The site on this target, a DUF2922 domain-containing protein from Clostridia, mixes hydrophobic side chains with charges of both signs. A binder has to cover the hydrocarbon while giving nearby polar groups a fair exchange for the water they lose. The structures and binding changes described here all come from computation, and none has been measured.

Target sequence: MSKTLELIFVNTAGSKVTLRVAEPRDNLLESEVRAVMEQIVAKDIFTSPGGSLVGVAGARLVSRDVTEMDIV

Starting antibody Fv: VH: QVQLVQSGAEVKKPGASVKLSCKASGYTFDLHFMHWVRQAPGQSLEWLGWIAPAIGLTQYSQKFQDRVTITRDTSARTSYMELSSLRSGDTAVYFCARDSNIKLDMSYDYWGKGTLVTVSS VL: DIQMTQSPDSLAVSLGERATINCKSSQSLLSKYRGRNYLAWYQQKPGQPPKVLIYWASTRFSGVPDRFSASGSGTDFTLTISSLQAADVAVYYCHQASGNSDTFGQGTKVEIK

The predicted pose of the binder on its target:
């Protein structure tokens, strides 16, 4: 099972921008993720085609499980 | 009470690497970025980079990005800074400093006492 | 990188008198995020790490005496010690966090005249 943390921001144009972090630690609190995202916006360290990141839109943890089917 | 305890002084030869540690206590380690800053004798403060401990995201100073690596061990509440290809100009006191993230004032509100790294040729 | 230039490099002031330190940045520190100038002032005494005095250009950090005040916006910033005490002898640094990389001024040494 692999996990990806998706951090969803809004740029100046109002479009969503997603930063993906592989293998996030377990037991992340929502408040921890929010604090990190607010810092990323405040630092203005990422750019996008629609401008700088100006807001936080959401975050999600995406898990992928693979179960091999017995077809061979 | 917030405390940042740094590893002991190091003496290195040119071309070596050094890995310094900064153990945090008295706060939720994952909620605050950790900065690394150095100060050469008699000189100003020079920022090396930061880490967001919750997710491992880092940003490095352009000057050091080819030689610096900042990591953390969240279970140990410890950040590490490794500087490679050392030269005499890297002789400095290396500080870790906590970003005040929650207030979003972006100041460094608590600092370690620093670790002296001496690079002698 | 945003360059931070302090003036003067050193300053000698009589006890009880006003000390004024200036800091200029090579570009505006008024961040688009929250409309703040992410400029801080630090005090450093010999053999010690820096200690934050001011954040957001003008807000005193908790526990900092009110003889310390600061002002400025954009590119020009000032730290003032309204009545210098012996405990205020130190090097003072401005620090910007509005750009991609953090940078510090070269420092201003404050001494008793």
């Amino acid at each position: 099972m692999s996990k990806t943390l998706e951090l969803i921001f809004v740029n100046t144009a109002g479009s969503k921008v997603t930063l993906r972090v592989a293998e996030p630690r377990d037991n992340l609190l929502e408040s921890e993720v929010r604090a990190v995202m607010e810092q990323i916006v405040a630092k203005d360290i990422f750019t996008s085609p629609g401008g700088s990141l100006v807001g936080v839109a959401g975050a999600r943890l995406v898990s992928r499980d693979v179960t091999e089917m017995d077809i061979v | 009470q917030v405390q940042l305890v740094q590893s002991g002084a190091e003496v290195k030869k040119p071309g070596a690497s050094v890995k310094l540690s900064c153990k945090a206590s008295g706060y939720t380690f994952d909620l605050h970025f950790m900065h690394w800053v150095r100060q050469a004798p008699g000189q100003s403060l020079e920022w090396l980079g930061w880490i967001a401990p919750a997710i491992g995201l880092t940003q490095y100073s352009q000057k050091f990005q080819d030689r610096v690596t900042i990591t953390r061990d969240t279970s140990a509440r410890t950040s590490y800074m490794e500087l490679s290809s050392l030269r005499s100009g890297d002789t400095a006191v290396y500080f870790c400093a906590r970003d005040s993230n929650i207030k979003l004032d972006m100041s460094y509100d608590y600092w370690g006492k620093g670790t002296l790294v001496t690079v002698s040729s | 990188d945003i360059q931070m230039t302090q003036s003067p490099d050193s300053l000698a002031v009589s006890l009880g008198e006003r000390a004024t330190i200036n800091c200029k940045s090579s570009q505006s520190l008024l961040s688009k995020y929250r409309g703040r100038n992410y400029l801080a002032w630090y005090q450093q005494k010999p053999g010690q790490p820096p200690k934050v005095l001011i954040y957001w250009a003008s807000t005193r950090f908790s526990g900092v005496p009110d003889r310390f005040s600061a002002s400025g916006s954009g590119t020009d910033f000032t730290l003032t010690i309204s009545s210098l005490q012996a405990a205020d002898v130190a090097v003072y640094y401005c620090h910007q966090a509005s750009g991609n990389s953090d940078t510090f001024g070269q420092g201003t040494k404050v001494e008793i005249k």

Heavy-chain residues carry the prefix H:, light-chain residues L:, and target residues none. Numbering runs sequentially along each chain. Each design is built on the running best, initially the starting Fv.

The first design makes L:A97V in CDR-L3, where the alanine has no consistent contact with the target. Carrying this mutation, the binder is predicted to be about unchanged in binding. Valine finds no partner either, so its extra hydrocarbon probably has nothing to cover. The starting Fv remains the running best.

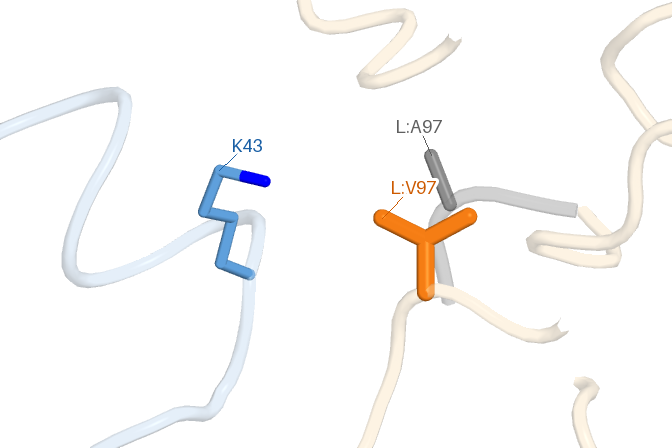
L:A97V near K43, with the old side chain gray, the new one orange and target residues blue. Throughout, dashed lines are the polar contacts of just the one model drawn; the text goes by what most predictions agree on, which may be fewer bonds.

H:L57P replaces a CDR-H2 leucine that rests against I40. Upon this mutation, the modelled complex forms less readily. The variant cannot be placed reliably on the target, but proline plausibly shortens the hydrophobic reach and constrains the loop backbone. Leucine stays.

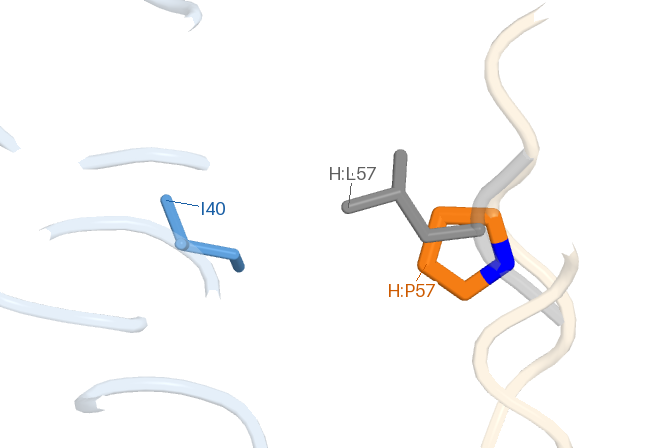
H:L57P beside I40, with the variant laid onto the earlier pose.

H:D30N alters a CDR-H1 aspartate that forms a salt bridge with R25 while lying against the like-charged E32. Honestly, the mutant looks like an improvement in predicted binding. Asparagine hydrogen-bonds to E32, and relief of the repulsion seems to outweigh the lost salt bridge. Elsewhere, H:A54 meets E32, the H:L31 backbone hydrogen-bonds to Q39, and L:Y38 to the A42 backbone. This becomes the running best.

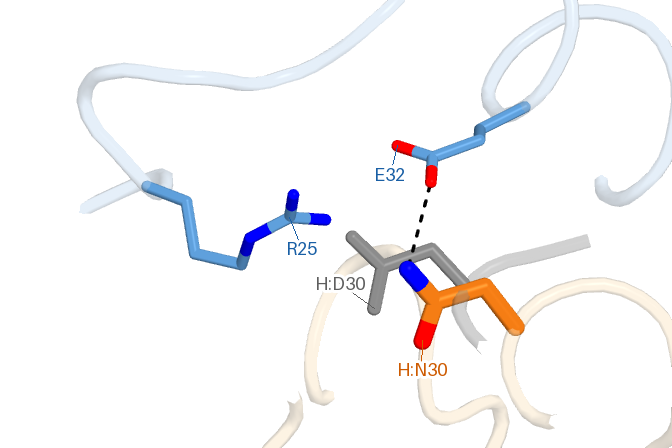
H:D30N with R25 and E32.

L:N100A trims a CDR-L3 asparagine that only grazes I45. In this variant, the computed bond with the target is about as strong as in the running best. Alanine grazes I45 too, suggesting that the amide contributes little here. The hydrogen bonds just gained by H:L31 and L:Y38 disappear without evident cost. The mutation is not kept.

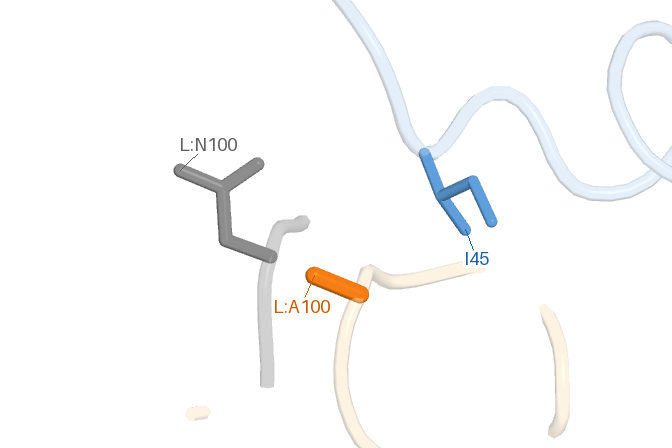
L:N100A beside I45.

H:N30R removes the asparagine that touches and hydrogen-bonds to E32. With arginine there, the binder is greatly impaired in predicted binding relative to the running best, and no dependable pose emerges. Arginine could in principle pair with E32, but its length and the nearby positive R25 may count against it. Asparagine is retained.

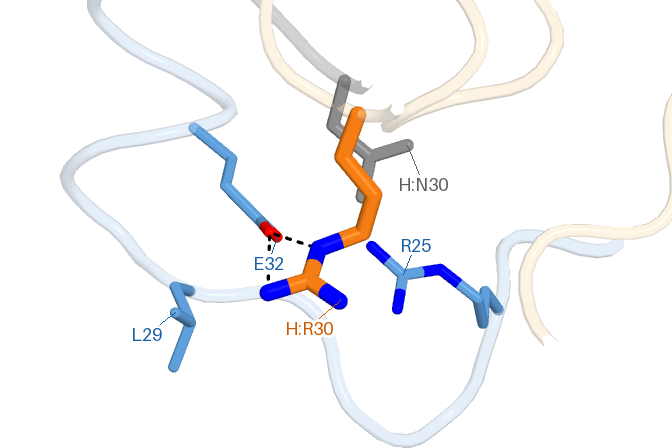
H:N30R among R25, L29 and E32.

H:L57M returns to the leucine, now in light contact with L19, V21, I40 and F46. Upon this mutation, the complex is predicted to form about as readily. Methionine settles against I40 and F46, and H:L104 meets Q39. Another long hydrophobic chain apparently serves equally well, and the running best stands.

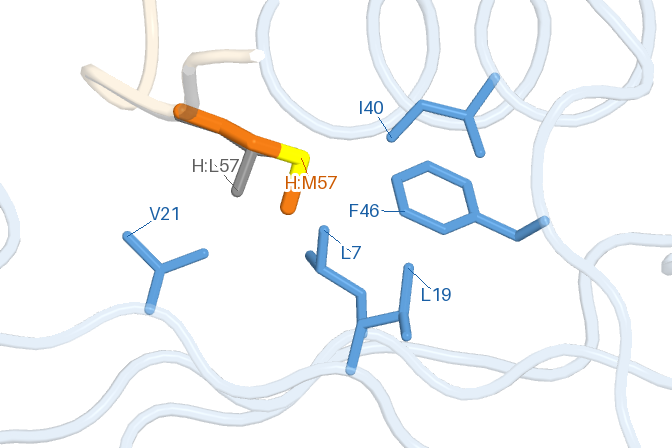
H:L57M among L7, L19, V21, I40 and F46.

H:L104G strips the side chain from a CDR-H3 leucine lying against A42. The mutant looks like an improvement in the model. Glycine only brushes A42, so the contacts do not explain the gain; less bulk or a freer backbone may let the loop sit more comfortably. The design becomes the running best.

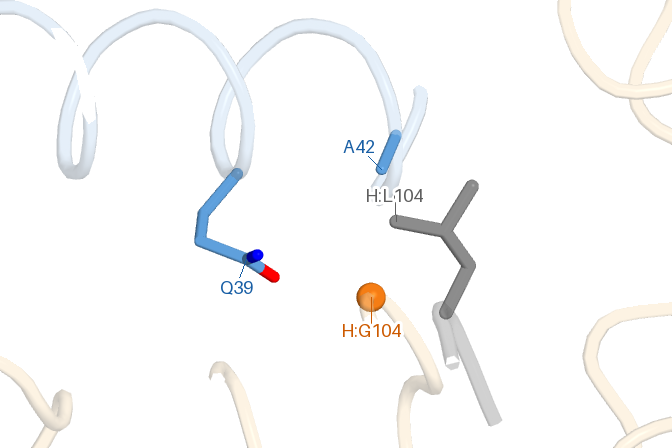
H:L104G near Q39 and A42.

H:L57T and H:Q59I arrive together in CDR-H2, where the leucine now contacts V21 and the glutamine skims I45 and F46. In this variant, the predicted bond with the target is far weaker than in the running best. Its placement is uncertain. Short, polar threonine may suit the hydrophobic patch poorly, but the two effects cannot be separated. Both are dropped.

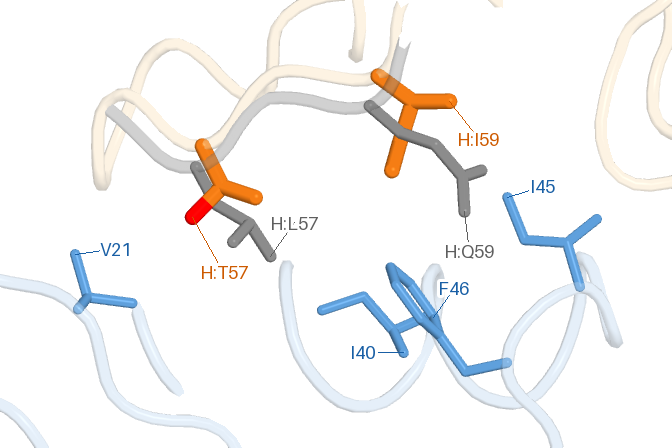
H:L57T and H:Q59I with V21, I40, I45 and F46.

H:N101Y enlarges a CDR-H3 asparagine that leans on Q39. Carrying tyrosine, the binder is essentially unchanged in computed binding. The ring reaches A35 as well as Q39, while H:L57 loses V21, so gain and loss may cancel. The running best is unaltered.

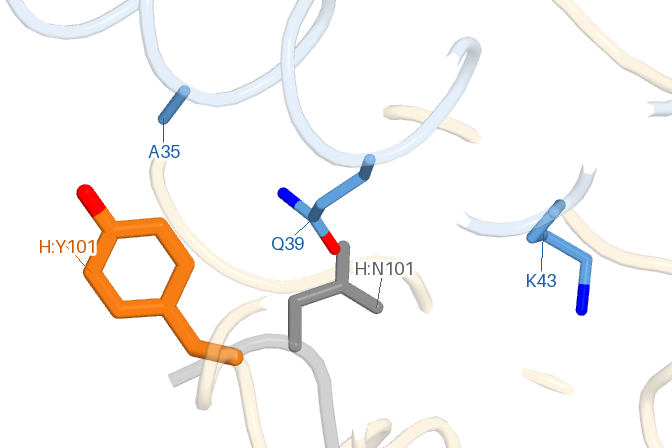
H:N101Y with A35, Q39 and K43.

H:A54I changes a CDR-H2 alanine that touches E32 and hydrogen-bonds to R25 through its backbone. Upon this mutation, the complex is expected to form less readily. Isoleucine keeps both interactions and adds V36, while H:L57 gains F46 and H:K103 gains A42. However, H:F33 and H:A52 lose V36, and H:N30 loses its hydrogen bond to E32. The larger side chain seems to displace its neighbours, and alanine stays.

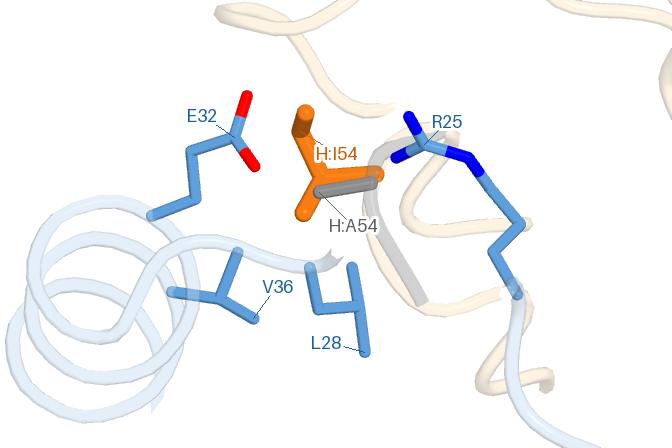
H:A54I with R25, L28, E32 and V36.

The next design combines H:A54Y, at that same alanine, with L:N100F, whose asparagine lies loosely along I45, F46 and T47. Honestly, this mutant looks like a large step backward in predicted binding. The model finds no convincing arrangement for it. Crowding at H:54 would fit the isoleucine result, though the phenylalanine could also be responsible. Neither is carried forward.

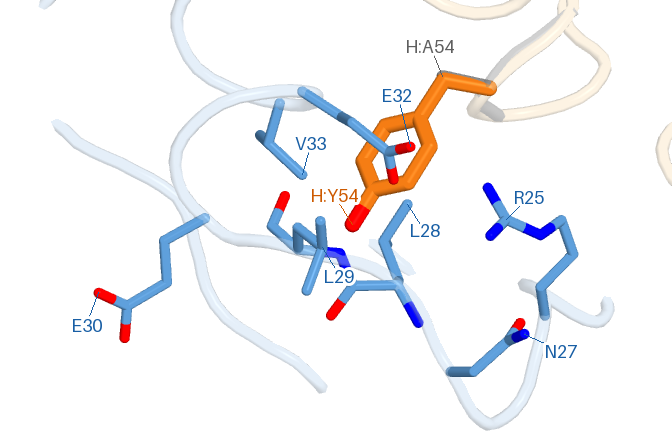
H:A54Y, laid onto the earlier pose, near R25, L28, E32 and V33.

L:R34Y replaces a CDR-L1 arginine that grazes A42, and L:S98Y a CDR-L3 serine with no lasting contact. In this variant, the modelled bond with the target is weaker than in the running best. L:Y34 lies against A42 and L:Y98 against D44, so added contact is not enough. Losing a positive charge or covering an acid with a ring might be costly, but neither is tested alone. The pair is discarded.

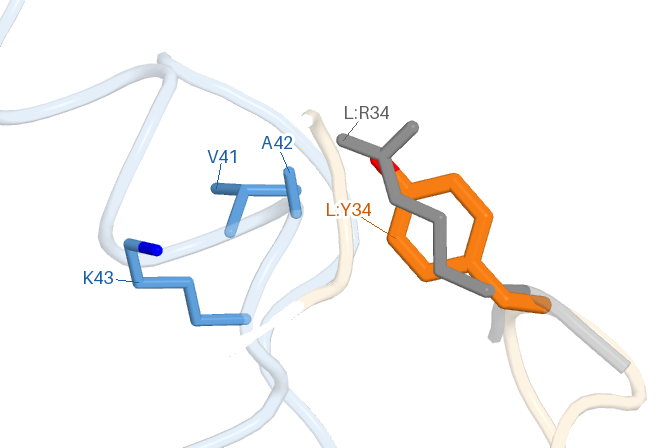
L:R34Y by V41, A42 and K43, with the earlier binder laid onto the variant's pose.

H:D99G and H:D105R replace CDR-H3 aspartates: H:D99 forms a salt bridge with K43, while H:D105 has no regular partner. Carrying both, the binder is predicted to be severely impaired in binding. Neither new residue engages the target. L:D102 takes over the salt bridge, but H:W50 loses F46 and H:L57 loses V21. Making the loop more positive beside a lysine is a plausible cause, though neither mutation is isolated. The aspartates stay.

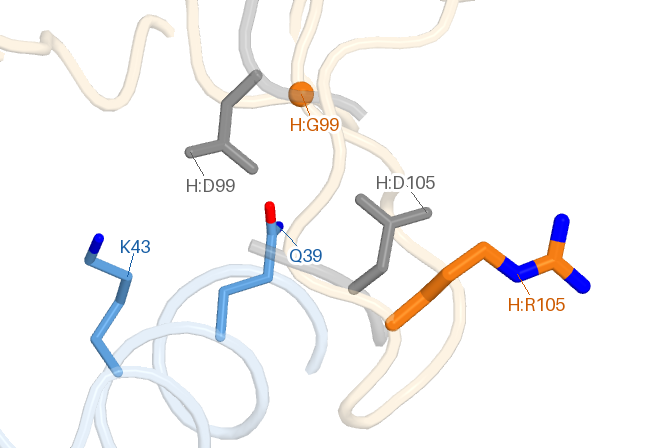
H:D99G and H:D105R near Q39 and K43.

L:Y38M exchanges a CDR-L1 tyrosine that hydrogen-bonds to the A42 backbone and rests on K43. Upon this mutation, the computed complex forms less readily. Methionine holds neither contact, probably because it lacks both the hydroxyl and the flat ring. Tyrosine is kept.

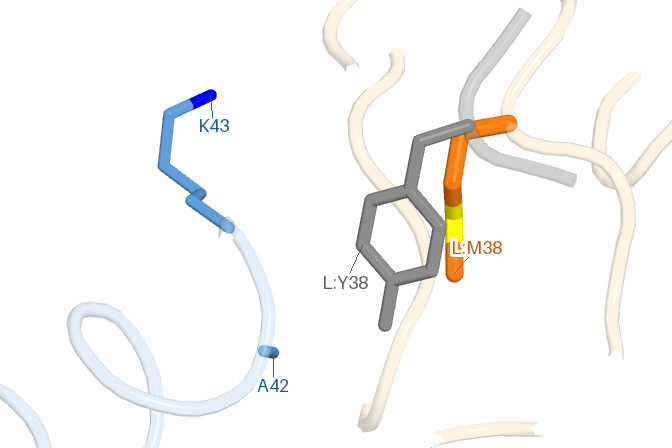
L:Y38M with A42 and K43.

H:L57V shortens the leucine that contacts V21. The mutant looks like a step backward in modelled binding. Valine still reaches V21, H:I55 gains L7, and L:N100 hydrogen-bonds to T47, so the contacts offer no clear explanation. A shorter, beta-branched side chain may fill the patch less well. The running best holds.

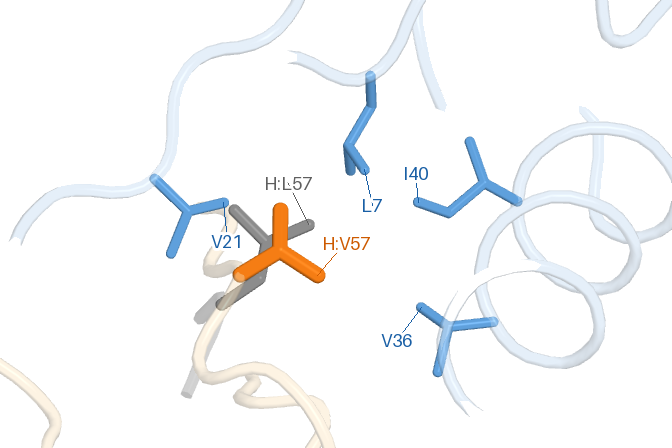
H:L57V among L7, V21, V36 and I40.

H:L57Q puts an amide in place of the same leucine beside V21. In this variant, the bond with the target is predicted to be much weaker than in the running best. Glutamine gives up V21 and merely brushes F46, and H:I55 loses L5. Since similarly sized methionine is tolerated, polarity is the likely problem. Leucine remains.

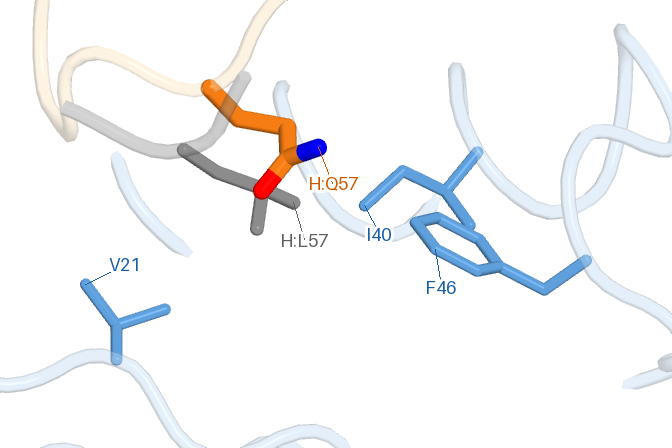
H:L57Q with V21, I40 and F46.

L:S98T adds a methyl group to the serine that makes no persistent contact. Carrying it, the binder is about level with the running best in predicted binding. Threonine skims K43 and I45, probably too lightly to matter, and L:Y38 loses its hydrogen bond to A42. The mutation is not adopted.

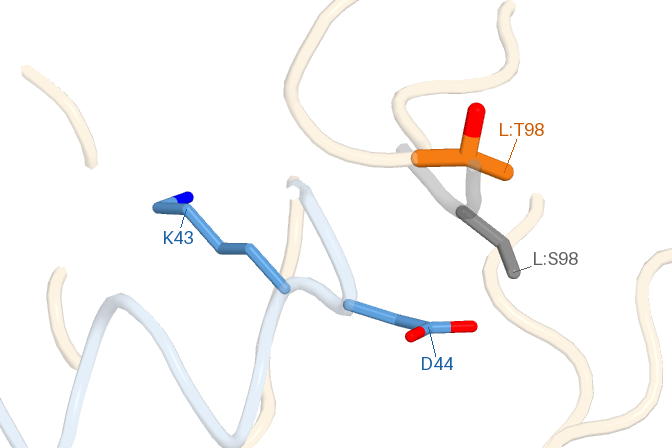
L:S98T near K43 and D44.

H:L31D and H:M106L change a CDR-H1 leucine lying against E32 and a CDR-H3 methionine lying against K43. Upon these mutations, the complex is predicted to form more readily. H:D31 hydrogen-bonds to Q39 through its backbone, and H:L106 spans K43, D44 and I45. H:F33 gains I40 and I45, and H:L57 gains L19, while the H:N30 hydrogen bond to E32, the H:W50 contact with F46 and the H:A52 contact with V36 are lost. Broader hydrophobic coverage may explain the gain, but neither mutation can be credited alone. Both are kept.

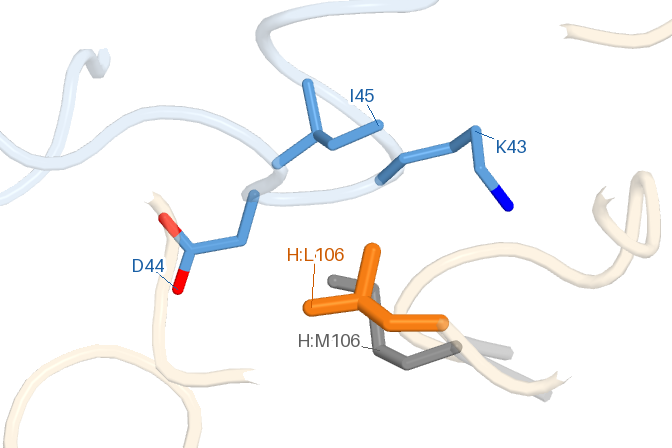
H:M106L with K43, D44 and I45, with the earlier binder laid onto the variant's pose.

That design is the best overall, carrying H:D30N, H:L31D, H:L104G and H:M106L. It is predicted to bind far better than the starting Fv, with moderate confidence in the modelled interface.

Final sequence: VH: QVQLVQSGAEVKKPGASVKLSCKASGYTFNDHFMHWVRQAPGQSLEWLGWIAPAIGLTQYSQKFQDRVTITRDTSARTSYMELSSLRSGDTAVYFCARDSNIKGDLSYDYWGKGTLVTVSS VL: DIQMTQSPDSLAVSLGERATINCKSSQSLLSKYRGRNYLAWYQQKPGQPPKVLIYWASTRFSGVPDRFSASGSGTDFTLTISSLQAADVAVYYCHQASGNSDTFGQGTKVEIK

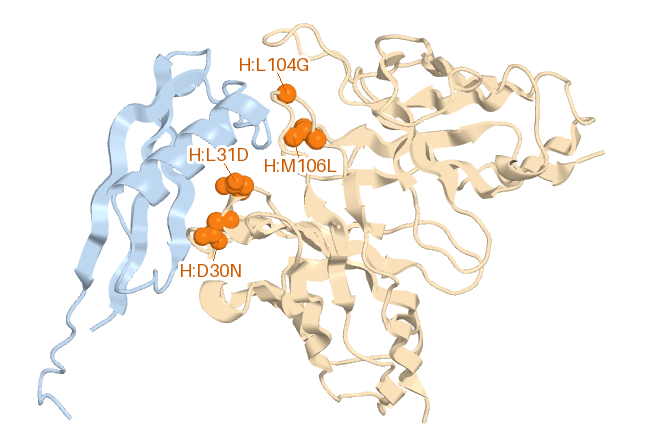
The whole final complex, with the target pale blue, the binder pale orange and side chains that differ from the start as orange spheres.

For this target, the predictions favor hydrophobic cover at the centre of the site. H:F33, H:W50 and H:I55 together lie over V33, V36, I40 and I45, and H:57, facing L19 and V21, does best with leucine or methionine. Along A42 to I45, the favored arrangement has the H:D99 acid paired with K43, glycine at H:104 hydrogen-bonding backbone to backbone with A42, and tyrosine at L:38, which ends up hydrogen-bonded to D44. Leucine at H:106 and aspartate at H:31 are supported only as a pair. Near R25 and E32, the predictions prefer a neutral amide at H:30 and a small residue at H:54.

They argue against short or polar side chains and proline at H:57, arginine at H:30, bulk at H:54, and stripping the acids from CDR-H3. Small changes at L:97, L:98 and L:100 bring no predicted benefit, and extra contacts alone are no assurance of one.